Substitutions in a nanobody designed against an alveolate dynein light chain

Target sequence: MTERNVTWVVCEMDQDMKNDVEQQVNRAIDQKETEKEISEYIKSFFDKKYSPNWHCVVGKHFASYVTYTSKHYIFFYIGQMAILLYKL

Starting nanobody (VHH): EVQLAESGGGLVEPGGSLRLSCAASGRTSGIIFMGWGRQAPGKQRELVATIFTSGKTNYVDSVKGRFTISRDNAKNTVYLQMNSLKPEDTAVYYCNALTRLGADRFQLSWGQGTQVTVSS

Backbone model:
């Protein structure tokens, strides 16, 4: 299965960042086994490429209430997994 | 903040129907989507259906053709019409919402859930 079911709920990022999100999510899922490992993988990439401080939450059931830097927020599903990524 | 209140759960025979409601209250003007998830005993929560303010809907494959999500914008209420119910649909059903509360602020919230039991 080469295509994953992604539902973009909110994307407040420029296109280059969104492209990186999609690529790094797929890489993280291919290489990592846990939601924690996936979140660490994604956050680490964004801290390195786009400078700190990024935060990433991965799970099937969580609440959140966050503030972020303009144009640095994305929330989406890939299959049943919700991913929140944002920069303070 | 936004509060979510579910209702409409109950006991129903296989093949029957139920209609769940979720009323949103509080700062509802920024709601981006509302939806339903469910959690069966011993299983992880799964998404069931979502509806955006645009009217776009998404469903998990296991409920397509049987469940319909709809929205009454005047009441800030979403409904889940569940037809042709199966024992596998037995779960606690939770409403959720993603709300923009300010220029750089979002809230993702869940309701407390309503029990749906499908058994003969």
């Amino acid at each position: 299965m080469t295509e994953r079911n992604v539902t973009w709920v909110v994307c407040e990022m420029d296109q280059d960042m969104k492209n990186d999100v999609e690529q790094q999510v797929n890489r993280a899922i291919d290489q990592k086994e846990t939601e924690k490992e996936i979140s660490e993988y994604i956050k680490s990439f964004f801290d390195k490429k786009y400078s700190p401080n990024w935060h990433c939450v991965v799970g099937k059931h969580f609440a959140s209430y966050v503030t972020y830097t303009s144009k640095h927020y994305i929330f989406f599903y890939i299959g049943q997994m919700a991913i929140l990524l944002y920069k303070l | 903040e936004v509060q979510l209140a579910e209702s409409g759960g109950g006991l129903v025979e296989p093949g029957g129907s139920l209609r769940l409601s979720c009323a949103a209250s509080g700062r509802t003007s920024g709601i981006i989507f509302m939806g339903w998830g469910r959690q069966a005993p011993g299983k992880q929560r799964e998404l069931v259906a979502t509806i955006f303010t645009s009217g776009k809907t998404n469903y998990v494959d296991s409920v397509k053709g049987r469940f319909t999500i709809s929205r009454d914008n005047a009441k800030n209420t979403v409904y889940l019409q569940m037809n042709s119910l199966k024992p596998e649909d037995t779960a606690v059903y939770y409403c959720n919402a993603l709300t923009r509360l300010g220029a750089d602020r979002f809230q993702l919230s869940w309701g407390q859930g309503t029990q749906v039991t499908v058994s003969s």

The site comprises target strand residues within Thr7–Glu12, Ser64–Thr67 and Tyr73–Tyr77, together with neighbouring loops. In the starting design, the binder's CDR3 runs alongside the target chain, with backbone hydrogen bonds from Leu108, Phe106 and Asp104 to target Ser64, Val66 and Tyr68, respectively. CDR1 and CDR2 lie over target Val9 and Val10, and the framework reaches target Lys60, His61 and Gln80.

All structures and effects described here are computed, and none is measured. Numbering is sequential along each chain and follows no antibody scheme. Each candidate carries substitutions in the binder and is compared with the incumbent, the best design so far.

1. R100K/D104E leaves predicted binding essentially unchanged. Lys100 keeps the salt bridge to target Glu12 but lacks the arginine's hydrogen bond to target Tyr68. Glu104 retains the backbone bond to that tyrosine, gives up contact with target Thr67 and hydrogen-bonds to target Ser70. Gains and losses may cancel, and the starting design remains the incumbent.

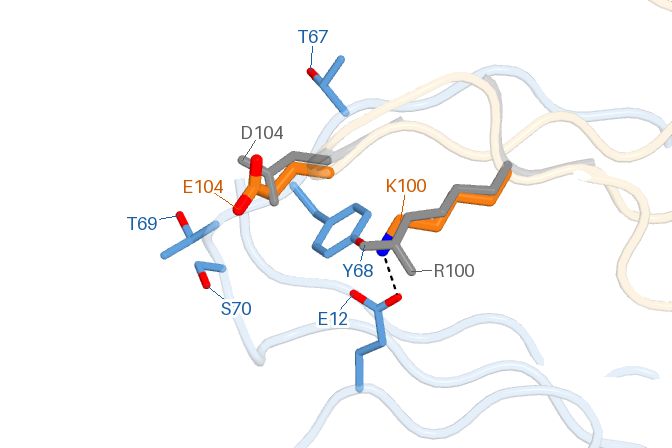
R100K/D104E with target Glu12, Thr67, Tyr68 and Ser70; in all close-ups, old side chains are gray, new ones orange and target residues blue. Each close-up shows one of several predicted models, with close polar atoms joined by dashes; a bond that most other predictions lack is treated as absent in the text.

2. With R105Q/F106Y, the modelled interaction gets weaker, and the candidate cannot be placed reliably. In the incumbent, Arg105 rests against target Tyr65, and Phe106 sits among target Val10, Glu12, Tyr68 and Tyr73. A hydroxyl may be awkward in that partly nonpolar space, but either substitution could be responsible.

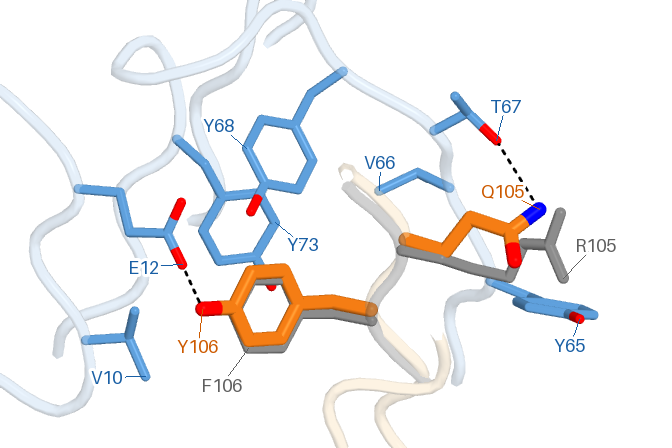
R105Q/F106Y with target Val10, Glu12, Tyr65, Tyr68 and Tyr73.

3. N58K/L108Q has a strongly negative predicted effect and yields no dependable binding geometry. Asn58 only grazes target Thr7, whereas Leu108 covers target Phe62 and Phe75. Placing a polar amide against those rings is the likelier problem, although the lysine may contribute.

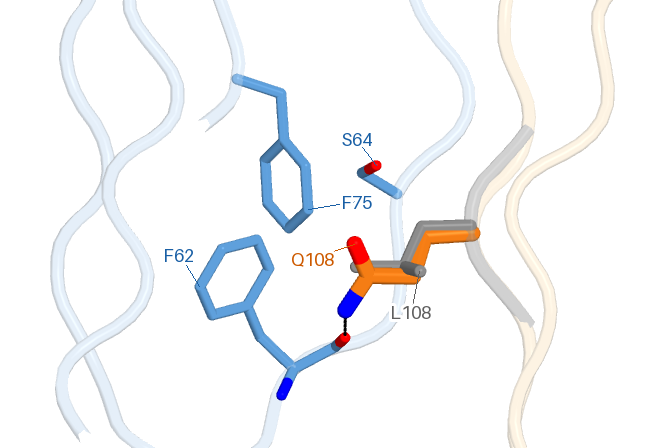
L108Q with target Phe62, Ser64 and Phe75.

4. For F52L/R105L/Q107E/L108Y, predicted binding is greatly improved. Tyr108 preserves the leucine's backbone bond and its contacts with target Phe62 and Phe75, while adding a hydrogen bond to target Tyr77. Leu105 extends contact from target Tyr65 to Val66 and Thr67. Glu107 stays against target Tyr65, and Leu52 makes less contact with target Val9 than Phe52 does. Binder Phe33 also reaches target Tyr77. Positions 105 and 108 offer plausible explanations, but neither is tested alone. This candidate becomes the incumbent.

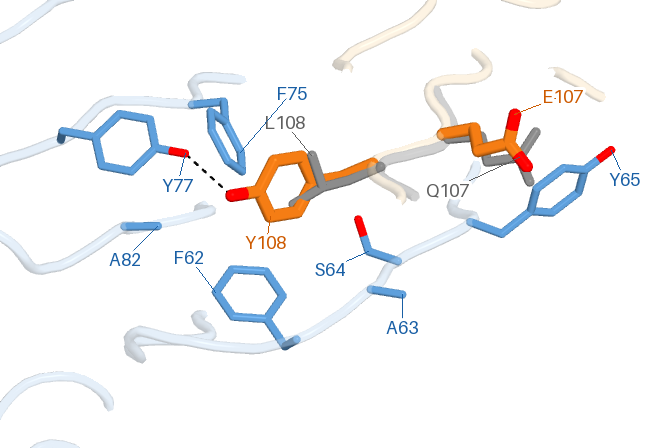
Q107E/L108Y with target Phe62, Tyr65, Phe75 and Tyr77.

5. F33L/N58A/D104L/E107R makes the modelled interaction much weaker, leaving the placement uncertain. It removes the ring that meets target Val9 and Tyr77, shortens position 58, puts a hydrophobic group beside target Tyr68 and Ser70, and reverses the charge next to target Tyr65. These effects cannot be separated.

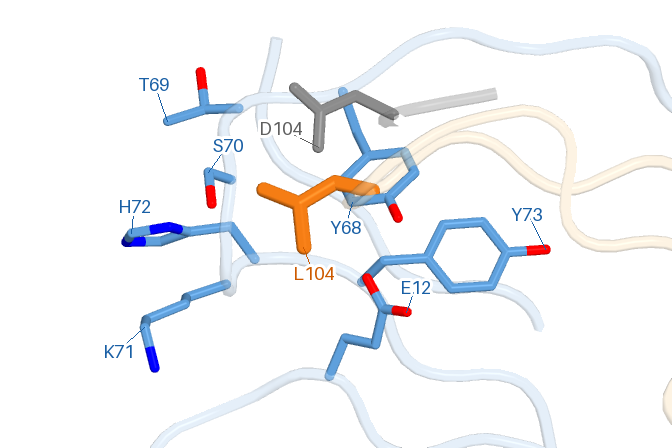
D104L, laid onto the incumbent's pose, with target Glu12, Tyr68 and Ser70.

6. The predicted effect of I32L/F106Y/E107Q/Y108L is strongly negative. Leu32 and Gln107 keep their predecessors' contacts with target Val10 and Tyr65, and Tyr106 gains a hydrogen bond to target Glu12. However, Leu108 cannot hydrogen-bond to target Tyr77, and binder Arg100 loses its bond to target Tyr68. Those losses may outweigh the gain.

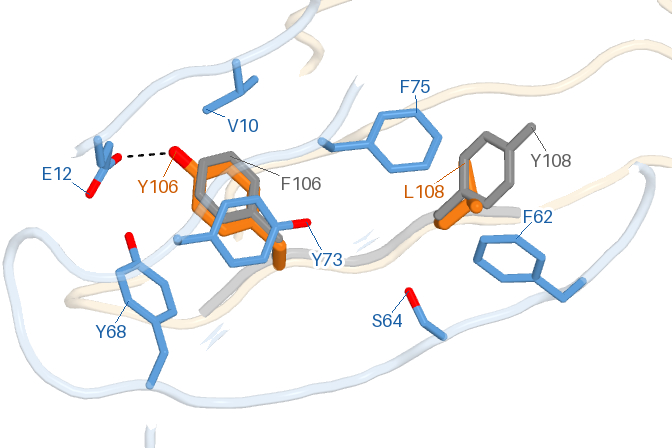
F106Y/Y108L with target Val10, Glu12, Phe62, Tyr68 and Phe75.

7. F33Y/A103I/D104F/E107R sharply reduces predicted binding, and no reliable complex emerges. Phe33, against target Val9 and Tyr77, acquires a hydroxyl, and positions 103 and 104 become bulkier beside target Tyr68. As in candidate 5, the acidic residues at 104 and 107 are both replaced, a possible common cause.

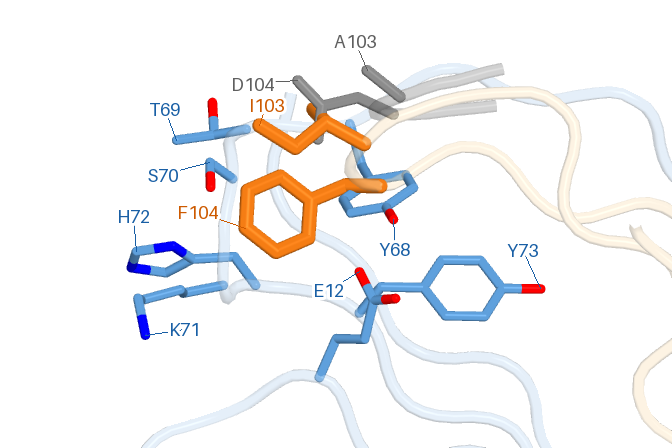
A103I/D104F, laid onto the incumbent's pose, with target Tyr68, Ser70 and Tyr73.

8. With N58Y/Y108L, the modelled interaction becomes far weaker and its geometry doubtful. Position 108 again gives up the hydroxyl that bonds to target Tyr77. Since leucine there is compatible with a defined complex in other designs, the larger side chain near target Thr7 may share responsibility.

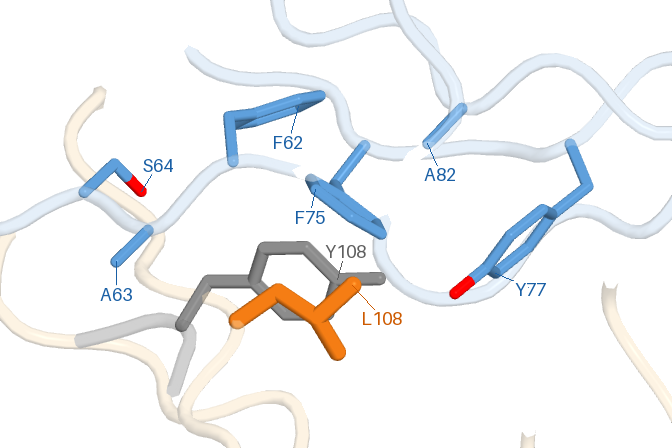
Y108L, laid onto the incumbent's pose, with target Phe62, Phe75 and Tyr77.

9. N58V/L98F/A103D/F106L gives a large reduction in predicted binding. Val58 makes fuller contact with target Thr7, Phe98 adds target Tyr73 to its neighbours Val10 and Phe75, and Asp103 only brushes target Tyr68. Leu106 keeps its backbone bond and touches target Tyr68 and Tyr73, but no longer Val10 or Glu12. Binder Phe33 loses target Tyr77. This mixture of gains and losses identifies no clear cause.

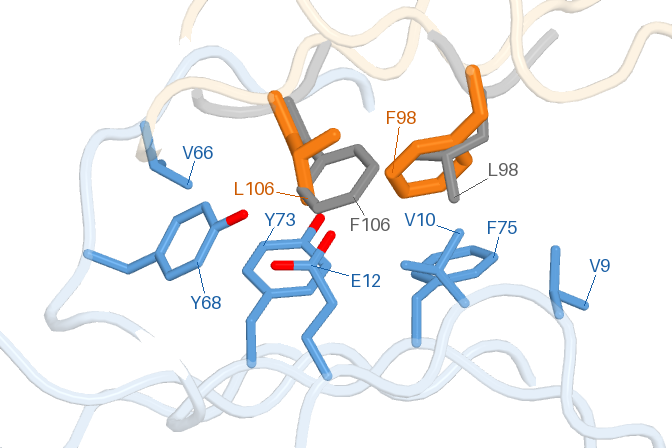
L98F/F106L with target Val10, Glu12, Tyr68, Tyr73 and Phe75.

10. For L52A/L101I/A103F/F106Q, the predicted effect is strongly negative, with no trustworthy placement. The substitutions shrink the side chain near target Val9, move a branch point beside target Tyr65 and add bulk near target Tyr68. Gln106 also brings an amide into the space lined by target Val10, Tyr68 and Tyr73, which probably suits a nonpolar group better.

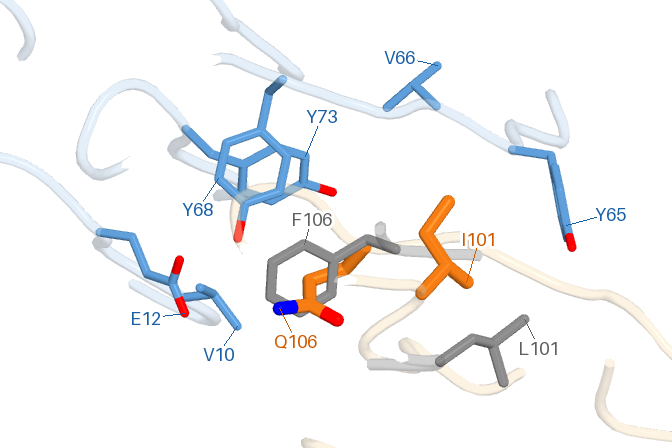
L101I/F106Q, laid onto the incumbent's pose, with target Val10, Tyr65, Tyr68 and Tyr73.

11. F33M/F106L improves predicted binding. Flexible, nonpolar Met33 maintains the contacts with target Val9 and Tyr77. Leu106 again relinquishes target Val10 and Glu12 while keeping Tyr68, Tyr73 and the backbone bond to Val66. Binder Leu47 and Leu98 gain side-chain contact with target Gln80 and Val9, respectively, suggesting that the interface settles differently. F106L is therefore unlikely to explain candidate 9 by itself. Both substitutions pass into the new incumbent.

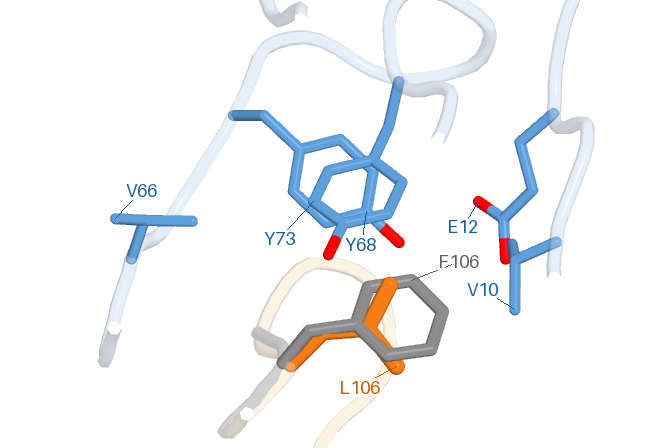
F106L with target Val10, Glu12, Val66, Tyr68 and Tyr73.

12. On introducing I32L/N58I, the modelled interaction gets much weaker. Leu32 still meets target Val10, and Ile58 lies against target Thr7, which the asparagine only skims. Elsewhere, binder Met33 and Asn96 lose their contact and hydrogen bond, respectively, with target Tyr77, and binder Leu98 loses target Val9. These indirect changes may matter more than the local ones.

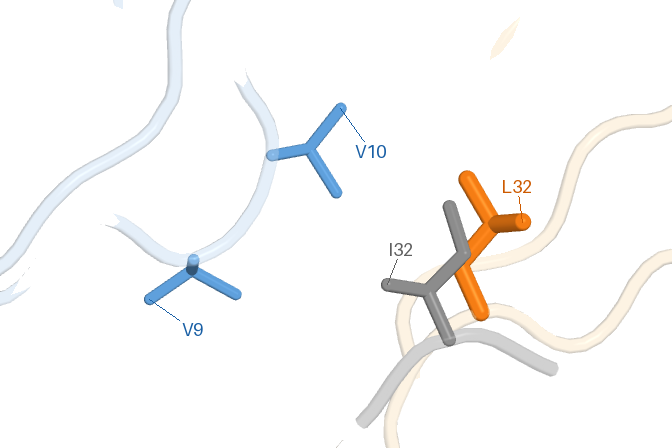
I32L with target Val9 and Val10.

13. T50N/Y108F greatly reduces predicted binding. Phe108 still covers target Phe62 and Phe75 but has no hydroxyl for target Tyr77, and Asn50 largely loses the threonine's contact with that same ring. Binder Met33 and Asn96 disengage from it too. Target Tyr77 thus appears to be an important anchor, although the two substitutions are not resolved.

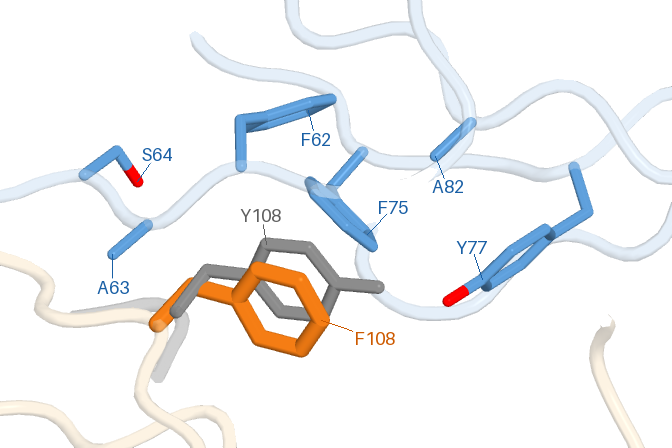
Y108F with target Phe62, Phe75 and Tyr77.

14. The predicted effect of L52I/L98E/D104W/L106I is strongly negative, and the binder has no well-defined position. Glu98 puts a charge where leucine meets target Val9, Val10 and Phe75, which is probably costly. Trp104 removes an acid close to target Glu12 but adds considerable bulk. Ile52 and Ile106 alter side-chain branching beside target Val9 and Tyr73, respectively.

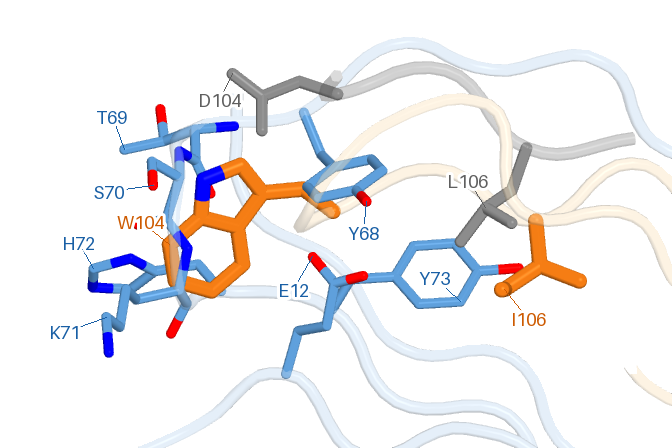
D104W/L106I, laid onto the incumbent's pose, with target Glu12, Tyr68, Ser70 and Tyr73.

15. L105A/Y108I weakens the modelled interaction considerably, and the complex is not predicted with confidence. Alanine offers little of the surface that Leu105 spreads over target Tyr65, Val66 and Thr67, and isoleucine cannot supply the hydrogen bond to target Tyr77. Two features introduced in candidate 4 are removed together.

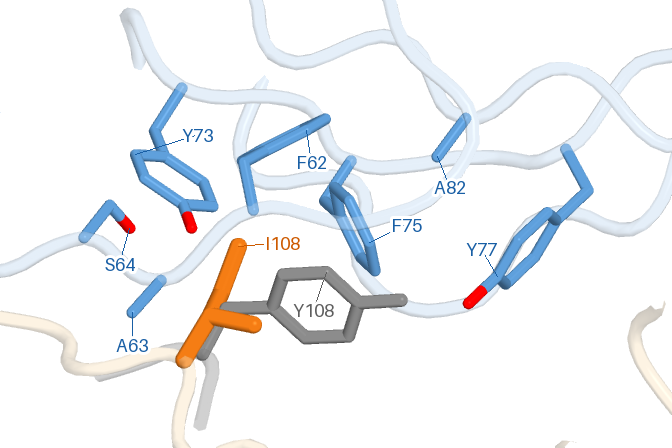
Y108I with target Phe62, Phe75 and Tyr77.

16. With S29F/I32L/T57I/N58I, predicted binding is improved. As in candidate 12, Leu32 meets target Val10 and Ile58 meets target Thr7, while binder Met33 and Leu98 lose target Tyr77 and Val9. Here, though, the hydrogen bond from binder Asn96 to target Tyr77 survives. Only S29F/T57I distinguishes the two candidates, yet neither position touches the target consistently, before or after. An effect on loop conformation is possible, but direct contacts do not explain it. The candidate takes over as incumbent.

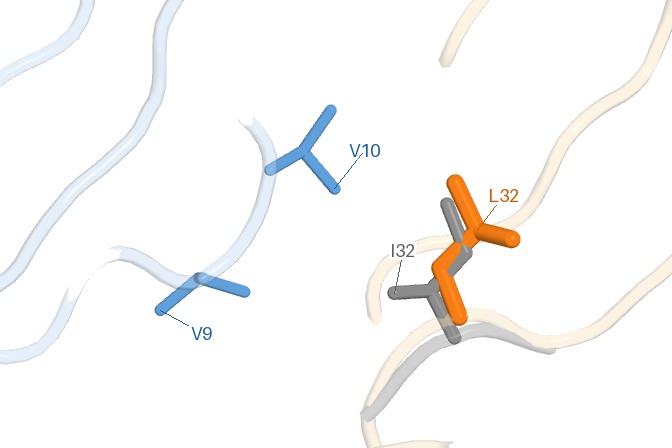
I32L with target Val9 and Val10.

17. A103I/Y108H has a negative predicted effect. Ile103, like the alanine, scarcely reaches target Tyr68. His108 keeps target Phe75 and the backbone bond to Ser64, but exchanges packing against target Phe62 for a hydrogen bond to its backbone and loses the bond to Tyr77. The smaller polar ring seems only a partial replacement for tyrosine.

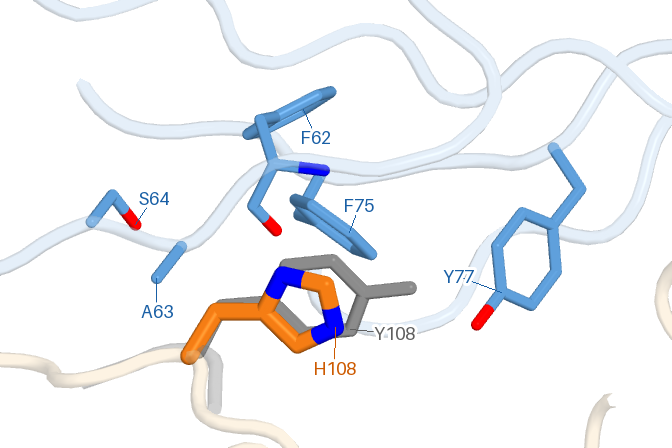
Y108H with target Phe62, Ser64, Phe75 and Tyr77.

18. For L52F/L105E/E107Q/Y108L, the modelled interaction is much weaker. Phe52 and Gln107 preserve contact with target Val9 and Tyr65. Glu105 hydrogen-bonds to target Tyr65 but loses Val66, and Leu108 loses target Phe62 and Tyr77. Binder Leu32, Leu47 and Thr50 also shed contacts, suggesting a general loosening that the new hydrogen bond cannot offset.

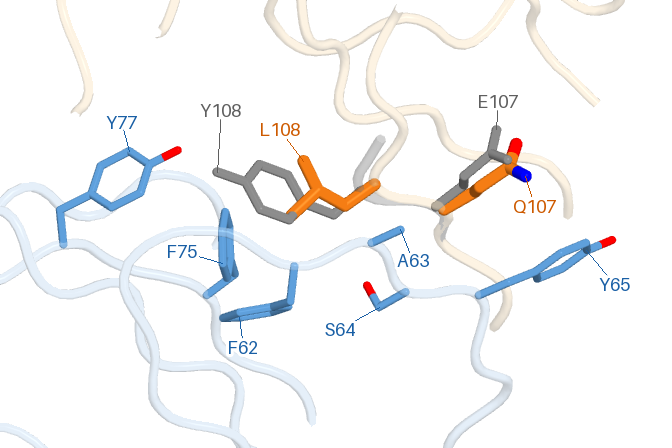
E107Q/Y108L with target Phe62, Tyr65, Phe75 and Tyr77.

19. L32I/M33F/I58Y/Y108F lowers predicted binding substantially. Phe33 extends from target Val9 to Val10 and Phe75, Ile32 retains only a light touch on target Val10, and Tyr58 stays against target Thr7. Phe108 keeps its aromatic neighbours but lacks the hydrogen bond to target Tyr77, from which binder Thr50 and Asn96 also separate. The resemblance to candidate 13 again implicates the loss of that anchor.

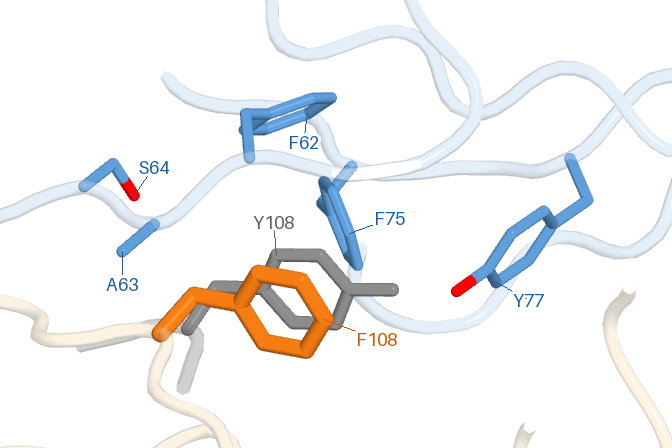
Y108F with target Phe62, Phe75 and Tyr77.

Candidate 16 is the best design overall, with a confidently modelled interface and predicted binding far stronger than at the start. It combines the substitutions of candidates 4, 11 and 16.

Final sequence: EVQLAESGGGLVEPGGSLRLSCAASGRTFGILMMGWGRQAPGKQRELVATILTSGKIIYVDSVKGRFTISRDNAKNTVYLQMNSLKPEDTAVYYCNALTRLGADLLEYSWGQGTQVTVSS

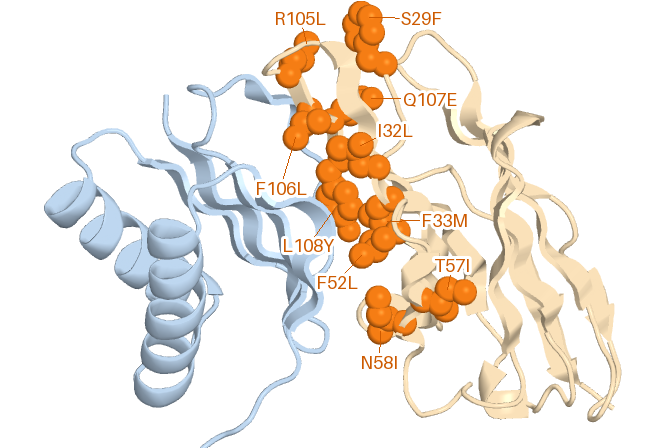
The final complex, with the target pale blue, the binder pale orange and side chains that differ from the start as orange spheres.

The predictions favor a CDR3 whose backbone pairs with target Ser64, Val66 and Tyr68 and whose side chains cover the adjacent nonpolar surface. The clearest preference is for tyrosine at binder position 108, where the ring meets target Phe62 and Phe75 and the hydroxyl bonds to target Tyr77. Every candidate that replaces it fares worse, although each also carries other substitutions. Binder Leu47, Thr50 and Asn96 complete the contacts around target Tyr77.

Nonpolar side chains are favored at binder position 105, over target Tyr65–Thr67; at 106, between target Tyr68 and Tyr73; and at 32, 33, 52 and 98, over target Val9 and Val10. Leucine serves at all of these except 33, which holds methionine. A basic residue at 100 pairs with target Glu12, and the best design retains acids at 104 and 107. Isoleucine at 58 contacts target Thr7, but appears in an improved design only alongside Phe29 and Ile57.

The predictions argue against polar or charged replacements at 98 and 106, bulky hydrophobic groups at 104, arginine at 107, and alanine or glutamate at 105, with the caveat that all are tested in combination. They also disfavor gaining a local contact at the expense of the hydrogen bonds to target Tyr77.